The target is an excisionase-family DNA binding domain-containing protein from Pseudomonas abietaniphila.

Target sequence: MSQPQPVTPLALGIDDAATAIGVARSALYAIVARGEIESFKLGKRRLILVKNLDAYINRVAKEGAR

Starting nanobody, numbered sequentially along the chain: EVQLQASGGGFVQPGGSLRLSCAASGSTSTPNLIGWFRQAPGKEREFVSAINVPGPDLSYYADSVKGRFTISRDNSKNTVYLQMNSLRAEDTATYYCAPIRVRPNAASFSYWGQGTQVTVSS

Backbone model:
Amino acid sequence: MSQPQPVTPLALGIDDAATAIGVARSALYAIVARGEIESFKLGKRRLILVKNLDAYINRVAKEGAR
Amino acid sequence: EVQLQASGGGFVQPGGSLRLSCAASGSTSTPNLIGWFRQAPGKEREFVSAINVPGPDLSYYADSVKGRFTISRDNSKNTVYLQMNSLRAEDTATYYCAPIRVRPNAASFSYWGQGTQVTVSS
């Protein structure tokens, strides 16, 4: 049986998501609380889809570039 | 305050490749997120790509460059690279790198510096 290949997760926990967009955990909670990035619960864990992090970075970087 | 300096631009034919460099000057610390941006004459500056340095190996790309451009970092040199392949005339622009500072209600950019010119023409 071959060893599983690592894959990029579809969703990240709050700590990893904060690191992925370059902010402190508290800053990410504020972003989520304002509704600027959607999150969801899976059991007791709060997760953020990687695609939502990508969309967020693209949006804020595009707006700041102008 | 750290400044990021873009270099490595030049003249290339369509389909060609270039690698841009973004070096931190006078500092050993870098932002967690470094981005590439470009501006062609008469157009607004647009986002190209960004890389997260300290954590997961995650990179971000504008749709217009996905599959053609690759962002990377050499931590030993405090340098971020943008490998640009399959270049098109539409990629002609001045390219800039800048720290991206994401905040709870916005992103901010502290300094645009001088850019490096990329010209793609037959």
């Amino acid at each position: 049986m071959s060893q599983p290949q690592p894959v990029t997760p579809l969703a990240l926990g709050i700590d990893d998501a904060a690191t992925a967009i370059g902010v402190a955990r508290s800053a990410l909670y504020a972003i989520v609380a304002r509704g600027e990035i959607e999150s969801f619960k899976l059991g007791k864990r709060r997760l953020i889809l990687v695609k939502n992090l990508d969309a967020y970075i693209n949006r804020v970087a595009k707006e700041g570039a102008r | 305050e750290v400044q990021l300096q873009a270099s490595g631009g030049g003249f290339v034919q369509p389909g060609g490749s270039l690698r841009l460099s973004c070096a931190a000057s006078g500092s050993t610390s870098t932002p967690n997120l470094i981005g590439w941006f470009r501006q062609a004459p008469g157009k607004e500056r647009e986002f190209v790509s960004a890389i997260n340095v300290p954590g997961p190996d995650l990179s971000y790309y504008a749709d217009s460059v996905k599959g053609r451009f690759t962002i990377s970092r050499d931590n030993s040199k405090n340098t971020v690279y943008l490998q640009m392949n399959s270049l098109r005339a539409e990629d002609t622009a001045t390219y800039y790198c800048a720290p991206i500072r994401v905040r709870p209600n916005a992103a901010s950019f502290s300094y645009w510096g001088q850019g490096t010119q990329v010209t793609v023409s037959s």

All structures and outcomes here are computed predictions, not measured ones.

## Trial 1

Does L58W in CDR2 reduce affinity relative to the template (the best design so far, here the starting nanobody)?

Result: Yes, predicted affinity falls sharply. L58 rests against target A20, while the tryptophan variant has no reliable binding pose. The large ring may be hard to accommodate in this version of the binder.

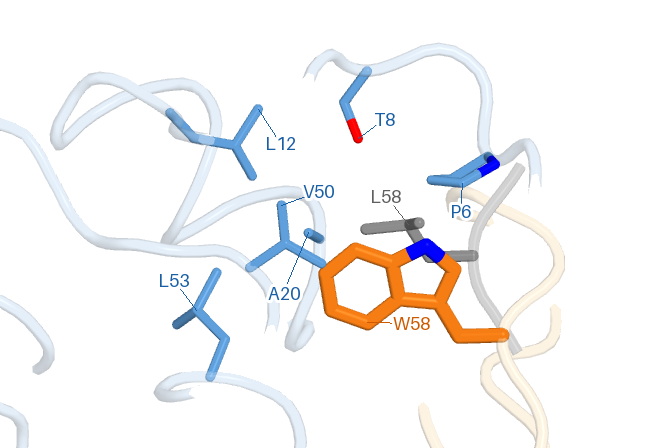
L58W near target L12, A20 and V50, with the old side chain gray, the new one orange and target residues blue. Each close-up shows one of several predicted models, with close polar atoms joined by dashes; the discussion ignores those that don't recur across predictions.

## Trial 2

Would V102I in CDR3 be expected to raise or lower binding?

Result: Neither; binding likely stays about the same. V102 contacts target V23 and Y56, whereas isoleucine keeps only V23. This hydrophobic patch seems to accept either branched side chain. The template keeps valine.

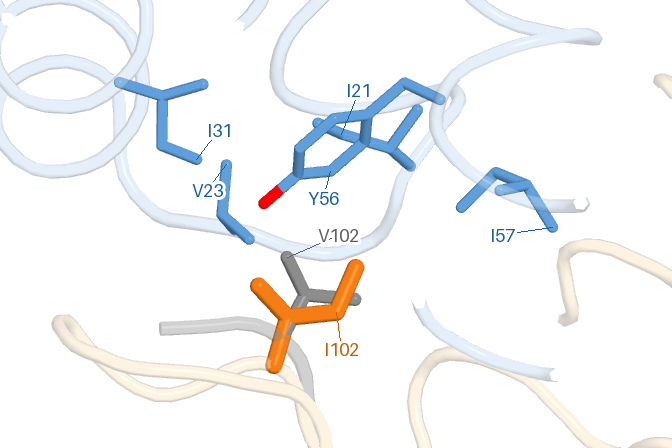
V102I beside target V23 and Y56.

## Trial 3

Should L33E + N52I + V102Y go into affinity maturation?

Result: No; predicted binding is far worse. In the template, L33 in CDR1 grazes target A20, I21 and I57, N52 in CDR2 hydrogen-bonds to the target's T19 backbone, and V102 meets target V23 and Y56. The variant cannot be placed confidently. A charge near hydrophobic residues, a lost hydrogen bond or a bulky ring could each contribute.

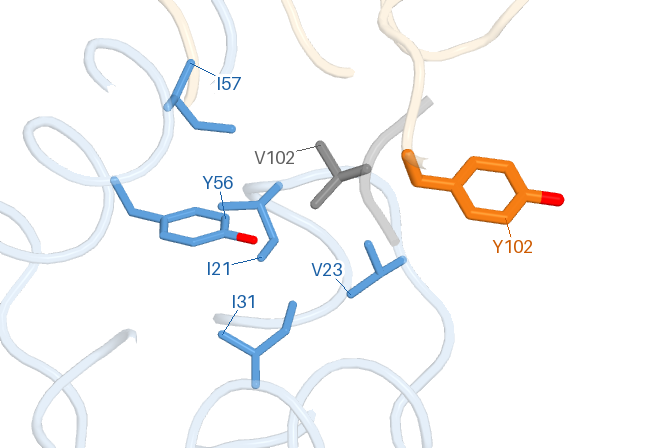
V102Y, laid onto the template's pose, near target V23, I31 and Y56.

## Trial 4

Would the I100M + P104G variant, changed in CDR3, bind less well than the template?

Result: No, it is predicted to bind far better. I100 only brushes target A61, but methionine packs against it. P104 lies on target A27 and A30, whereas glycine makes a backbone hydrogen bond to target Y56. Binder A106 also gains contact with target E63, and binder A107 a backbone hydrogen bond with target V60.

A flexible side chain and a freer backbone may let the loop settle against the helix, though their effects cannot be separated. Both changes enter the template.

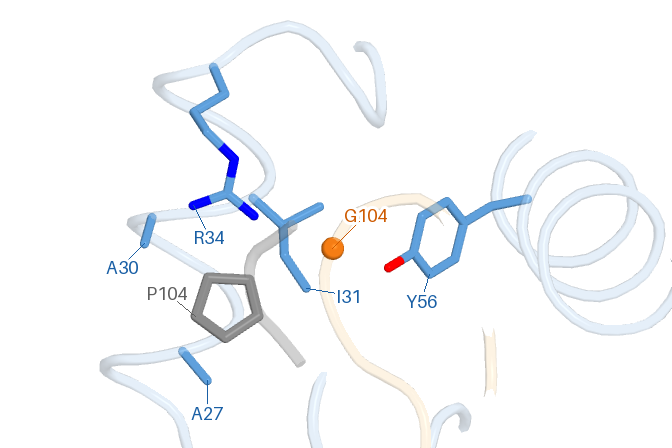
P104G near target A27, A30 and Y56.

## Trial 5

True or false: with L58W + A107V, the binder no longer binds as well as the template.

Result: True; it is predicted to bind much less well. The template's L58 touches target A20, and its A107 both packs against and hydrogen-bonds to target V60. The variant has no dependable pose. Trial 1 casts suspicion on tryptophan, but neither change is isolated here.

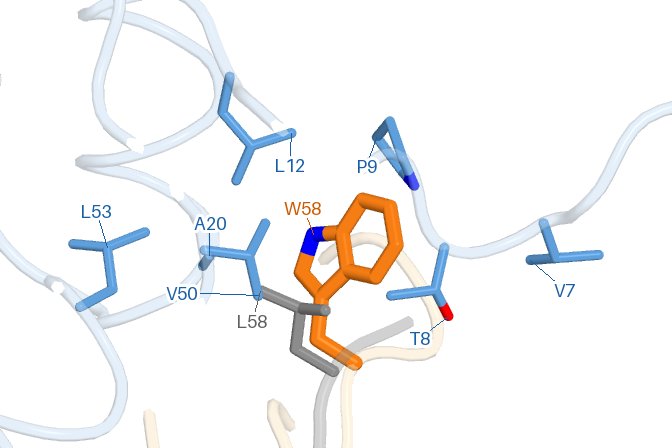
L58W near target T8, P9, L12 and A20.

## Trial 6

Does L33F + A106K reduce the binder's affinity?

Result: Yes, the predicted drop is large. Binder L33 sits against target I21, and binder A106 against target E63. Lysine might seem a good partner for that glutamate, but no convincing complex emerges. Phenylalanine could crowd its site, although either change may be responsible.

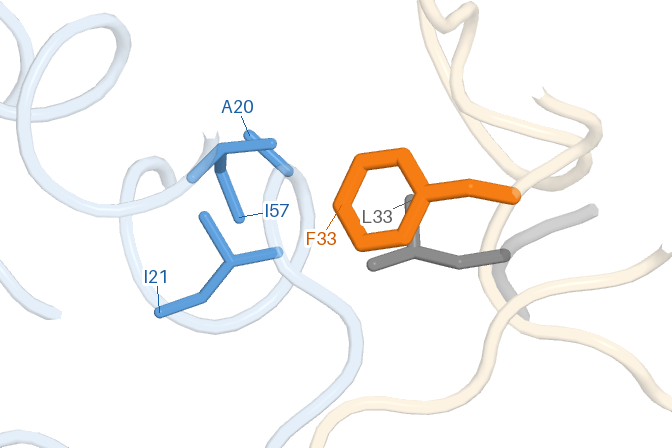
L33F beside target A20, I21 and I57.

## Trial 7

Relative to the template, would L33M + L58I + A107G be expected to raise or lower binding?

Result: Lower it, most likely. M33 extends leucine's contact with target I21 to G22 and I57, and I58 stays on target A20. However, G107 loses both the packing and the hydrogen bond with target V60, and binder A106 leaves target E63. The loosened CDR3 plausibly outweighs the added CDR1 contacts.

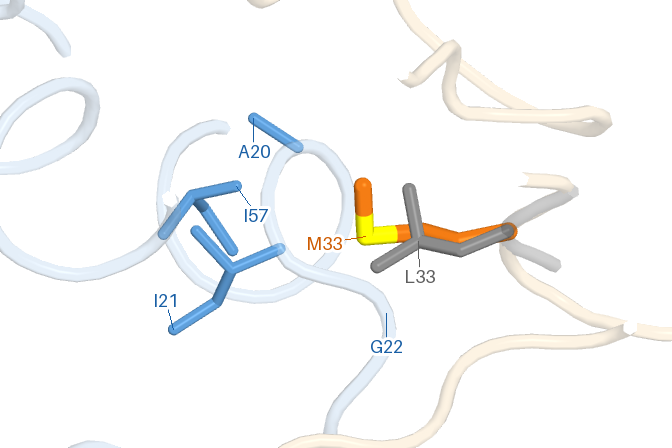
L33M beside target I21, G22 and I57.

## Trial 8

Should N52I alone go into affinity maturation?

Result: No; it seems to undermine binding severely. N52 lies against target A20 in the template, and with isoleucine the pose becomes uncertain. Asparagine's amide can hydrogen-bond to the nearby target backbone, as it does in the starting design, so the site probably favors a polar group.

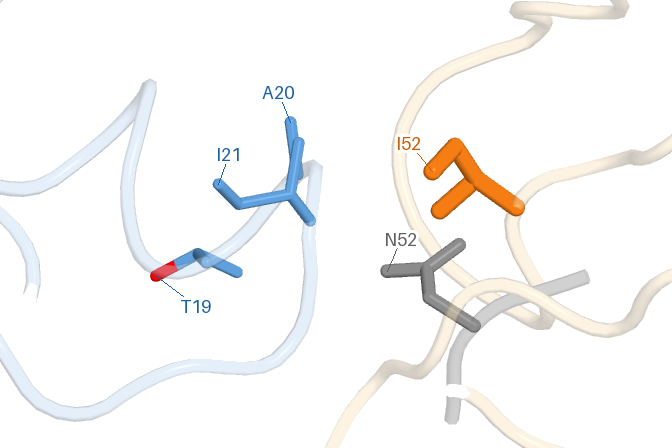
N52I near target T19, A20 and I21.

## Trial 9

Would the L58G + N105V + F109N variant bind less well than the template?

Result: Yes, far less well in the prediction. The template's L58 covers target A20, N105 skims target E36, V60 and E63, and F109 rests on target G64 and A65. The variant finds no reliable pose, perhaps because it gives up two hydrophobic side chains at once.

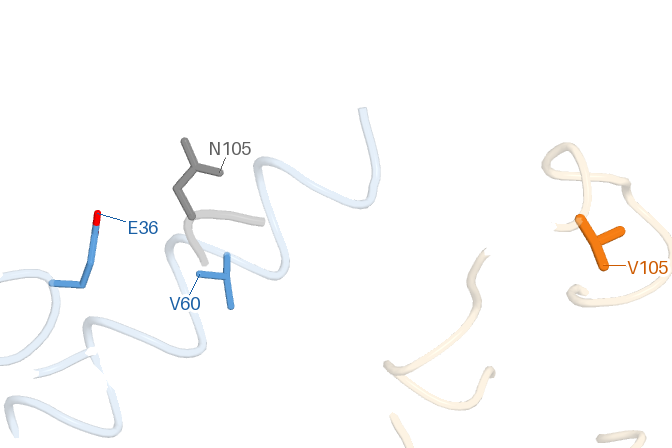
N105V, laid onto the template's pose, near target E36 and V60.

## Trial 10

True or false: with N52L + R103M + F109E, the binder no longer binds as well as the template.

Result: True; predicted binding is much weaker. Binder N52 contacts target A20, R103 lightly touches target Y56, and F109 covers target G64 and A65. The variant cannot be positioned with confidence. A hydrophobic residue at 52 echoes trial 8, and glutamate may poorly replace the ring at 109, but the blame cannot be divided.

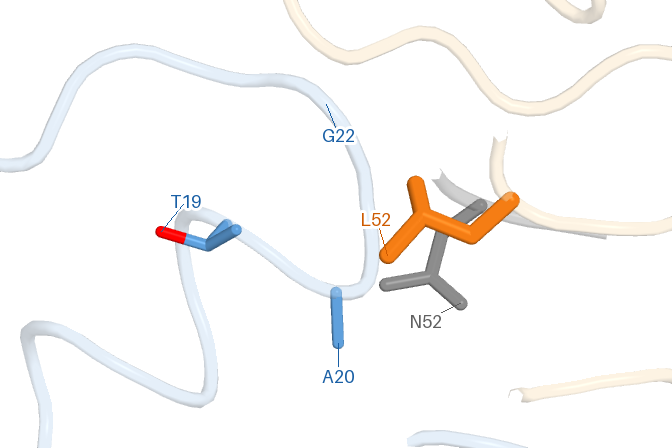
N52L near target T19, A20 and G22.

## Trial 11

Does M100Y reduce the binder's affinity?

Result: Yes, predicted affinity drops steeply. M100 fits against target A61, while tyrosine leaves no trustworthy pose. A broad, rigid ring probably cannot follow the helix surface as a slender methionine can.

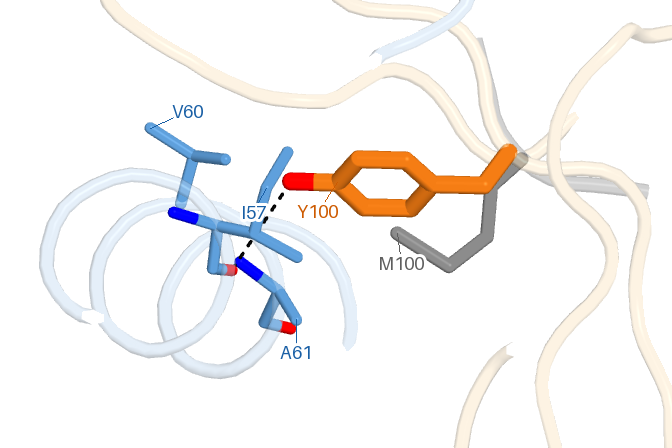
M100Y near target I57, V60 and A61.

## Trial 12

Would L58W + V102I + N105G be expected to raise or lower binding?

Result: Raise it, most likely. Where L58 reaches only target A20, W58 spans target T8, P9, L12, A20 and V50, a largely hydrophobic surface suited to a big ring. I102 retains target V23 and Y56, and G105, like asparagine, makes only glancing contacts. The gain comes despite the loss of three binder contacts: N52 with target A20, G104 with target Y56 and A106 with target E63.

Since L58W fares badly in trials 1 and 5, its value appears to depend on context. Extra CDR3 flexibility may help, but the contacts do not establish this. All three changes join the template.

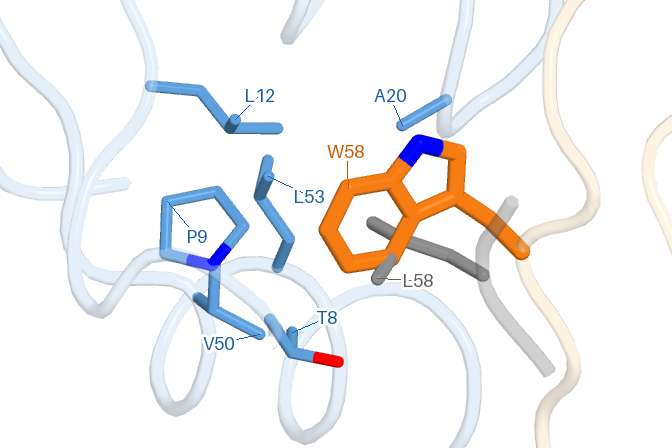
L58W with target T8, P9, L12, A20 and V50.

## Trial 13

Should L33V + W58K go into affinity maturation?

Result: No; predicted binding suffers heavily. Binder L33 touches target I21, and W58 covers the patch around target L12 and V50. The variant has no credible pose. Putting a charge on that nonpolar patch is a likely cost, though the shorter valine may also matter.

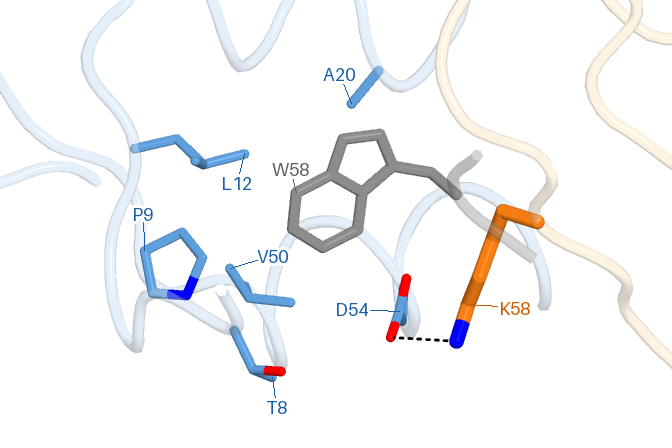
W58K near target L12, A20, V50 and D54.

## Trial 14

Would the A107M + F109H variant bind less well than the template?

Result: No, it is predicted to bind about as well. Position 107 shifts from target V60 to G64, while histidine loses phenylalanine's contact with that glycine. Methionine may compensate by covering the vacated spot. Neither change is kept.

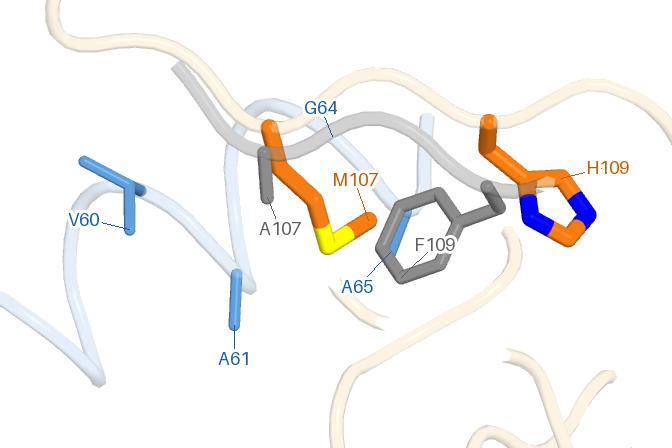
A107M + F109H near target V60, G64 and A65.

## Trial 15

True or false: with L33V + P54F + F109S, the binder no longer binds as well as the template.

Result: True; it is expected to bind far less well. Binder L33 meets target I21, P54 in CDR2 grazes target T19, and F109 meets target G64. No reliable pose remains. Two shortened side chains and the loss of a loop-stiffening proline are all possible causes.

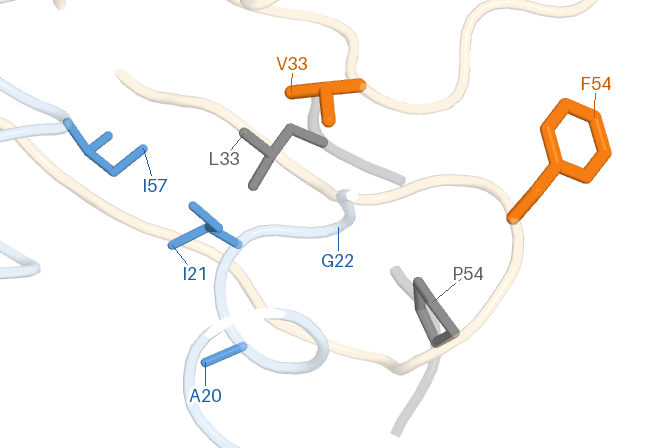
L33V + P54F near target A20, I21, G22 and I57.

## Trial 16

Does G55S in CDR2 reduce the binder's affinity?

Result: No, predicted affinity stays about level. Glycine has no lasting target contact, and serine just brushes target T19. Binder M100 gains target I57 while W58 loses target T8 and P9, shifts that may offset each other. The template keeps glycine.

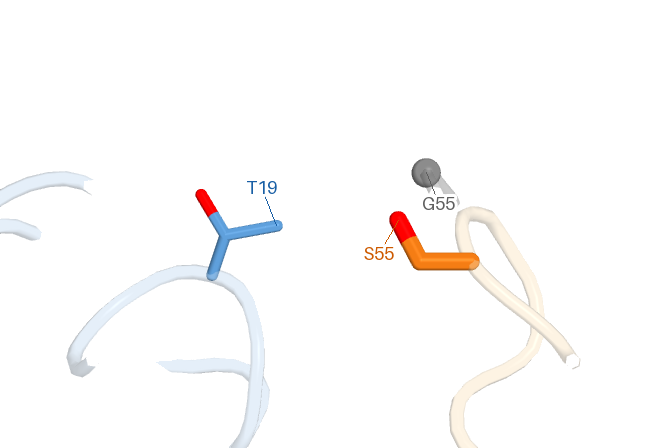
G55S near target T19.

## Trial 17

Relative to the template, would A107V be expected to raise or lower binding?

Result: Raise it, most likely. Both alanine and valine pack against target V60, so the partner is unchanged, but valine's extra methyl groups may fit it more snugly. The same change accompanies a large predicted loss in trial 5, on a different template; tested alone here, it earns the credit. V107 enters the template.

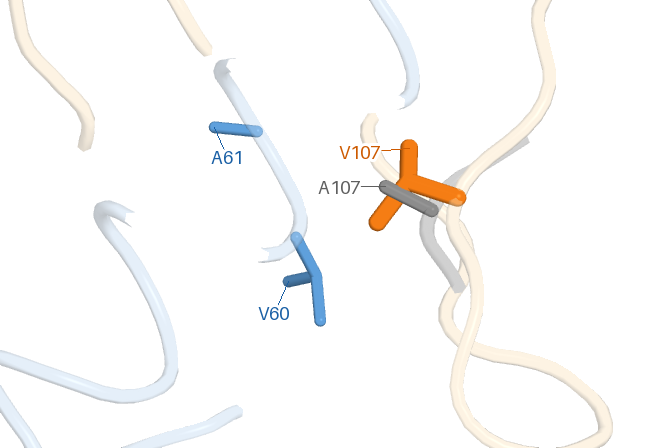
A107V beside target V60 and A61.

## Trial 18

Should I34V + A106R + S110A go into affinity maturation?

Result: Optional; predicted binding seems unaffected. None of these binder positions, 34 in CDR1 or 106 and 110 in CDR3, steadily contacts the target before or after, which probably explains the tolerance. Binder N52 regains target A20 without evident benefit. The template stays as it is.

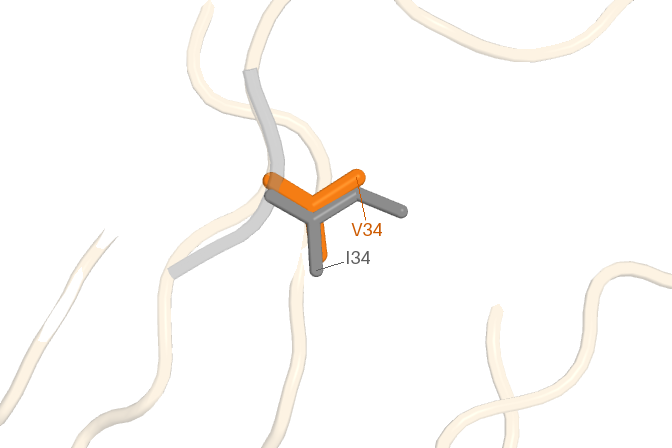
I34V, with no target residue close enough to draw.

## Trial 19

Would G55S, on the template now carrying V107, bind less well?

Result: No, about as well in the prediction. Glycine and serine both skim target T19. Binder N52 gains a hydrogen bond to the target's A20 backbone and F109 gains target A65, while W58 loses target P9. These shifts bring no clear advantage, and serine is not kept.

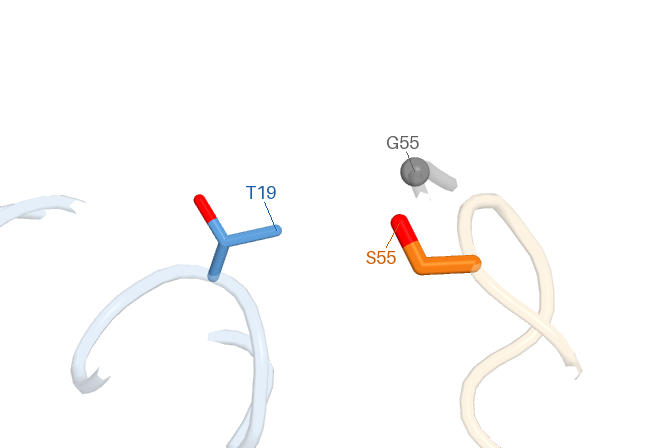
G55S beside target T19.

## What the target wants

The best design comes from trial 17 and carries L58W + I100M + V102I + P104G + N105G + A107V. It is predicted to bind far better than the start, with a confidently modelled interface.

Final sequence: EVQLQASGGGFVQPGGSLRLSCAASGSTSTPNLIGWFRQAPGKEREFVSAINVPGPDWSYYADSVKGRFTISRDNSKNTVYLQMNSLRAEDTATYYCAPMRIRGGAVSFSYWGQGTQVTVSS

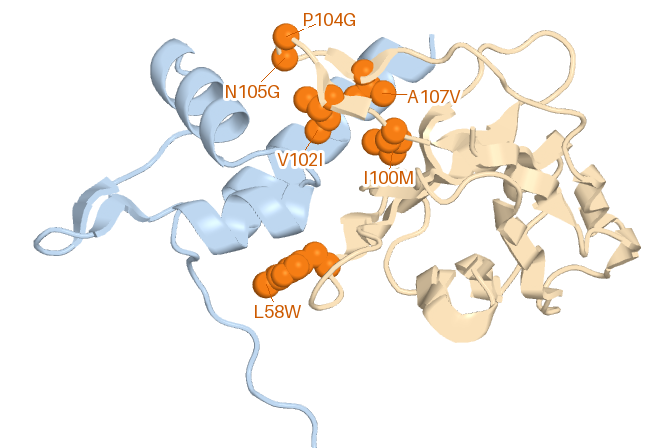
The final complex, with the target pale blue, the binder pale orange and side chains that differ from the start as orange spheres.

The predictions favor nonpolar coverage of the target helix running through Y56, V60, A61 and G64. Binder 100 suits methionine against target A61, 102 takes valine or isoleucine against target V23 and Y56, and 107 prefers valine to alanine against target V60. F109 covers target G64, though histidine is tolerated alongside M107. Glycines at 104 and 105 belong to improved combinations, without being tested alone.

Around target T19 to G22, the predictions favor keeping binder N52 for its hydrogen bond to the T19 backbone and L33 against I21, with N32 resting on G22. Tryptophan at 58 covers the patch around target L12, A20 and V50, but is favored only together with the CDR3 changes.

The framework, never varied, also carries the modelled interface. Binder F37 and F47 pack on the target helix, and Y60 and Y61 hydrogen-bond to target A20 and N58. Binder E44 and K66 form salt bridges with target R66 and D54, respectively.

The predictions argue most directly against isoleucine at 52 and tyrosine at 100. Combined changes also suggest avoiding leucine at 52, replacements for L33, glycine or lysine at 58, glycine at 107, and asparagine, glutamate or serine at 109.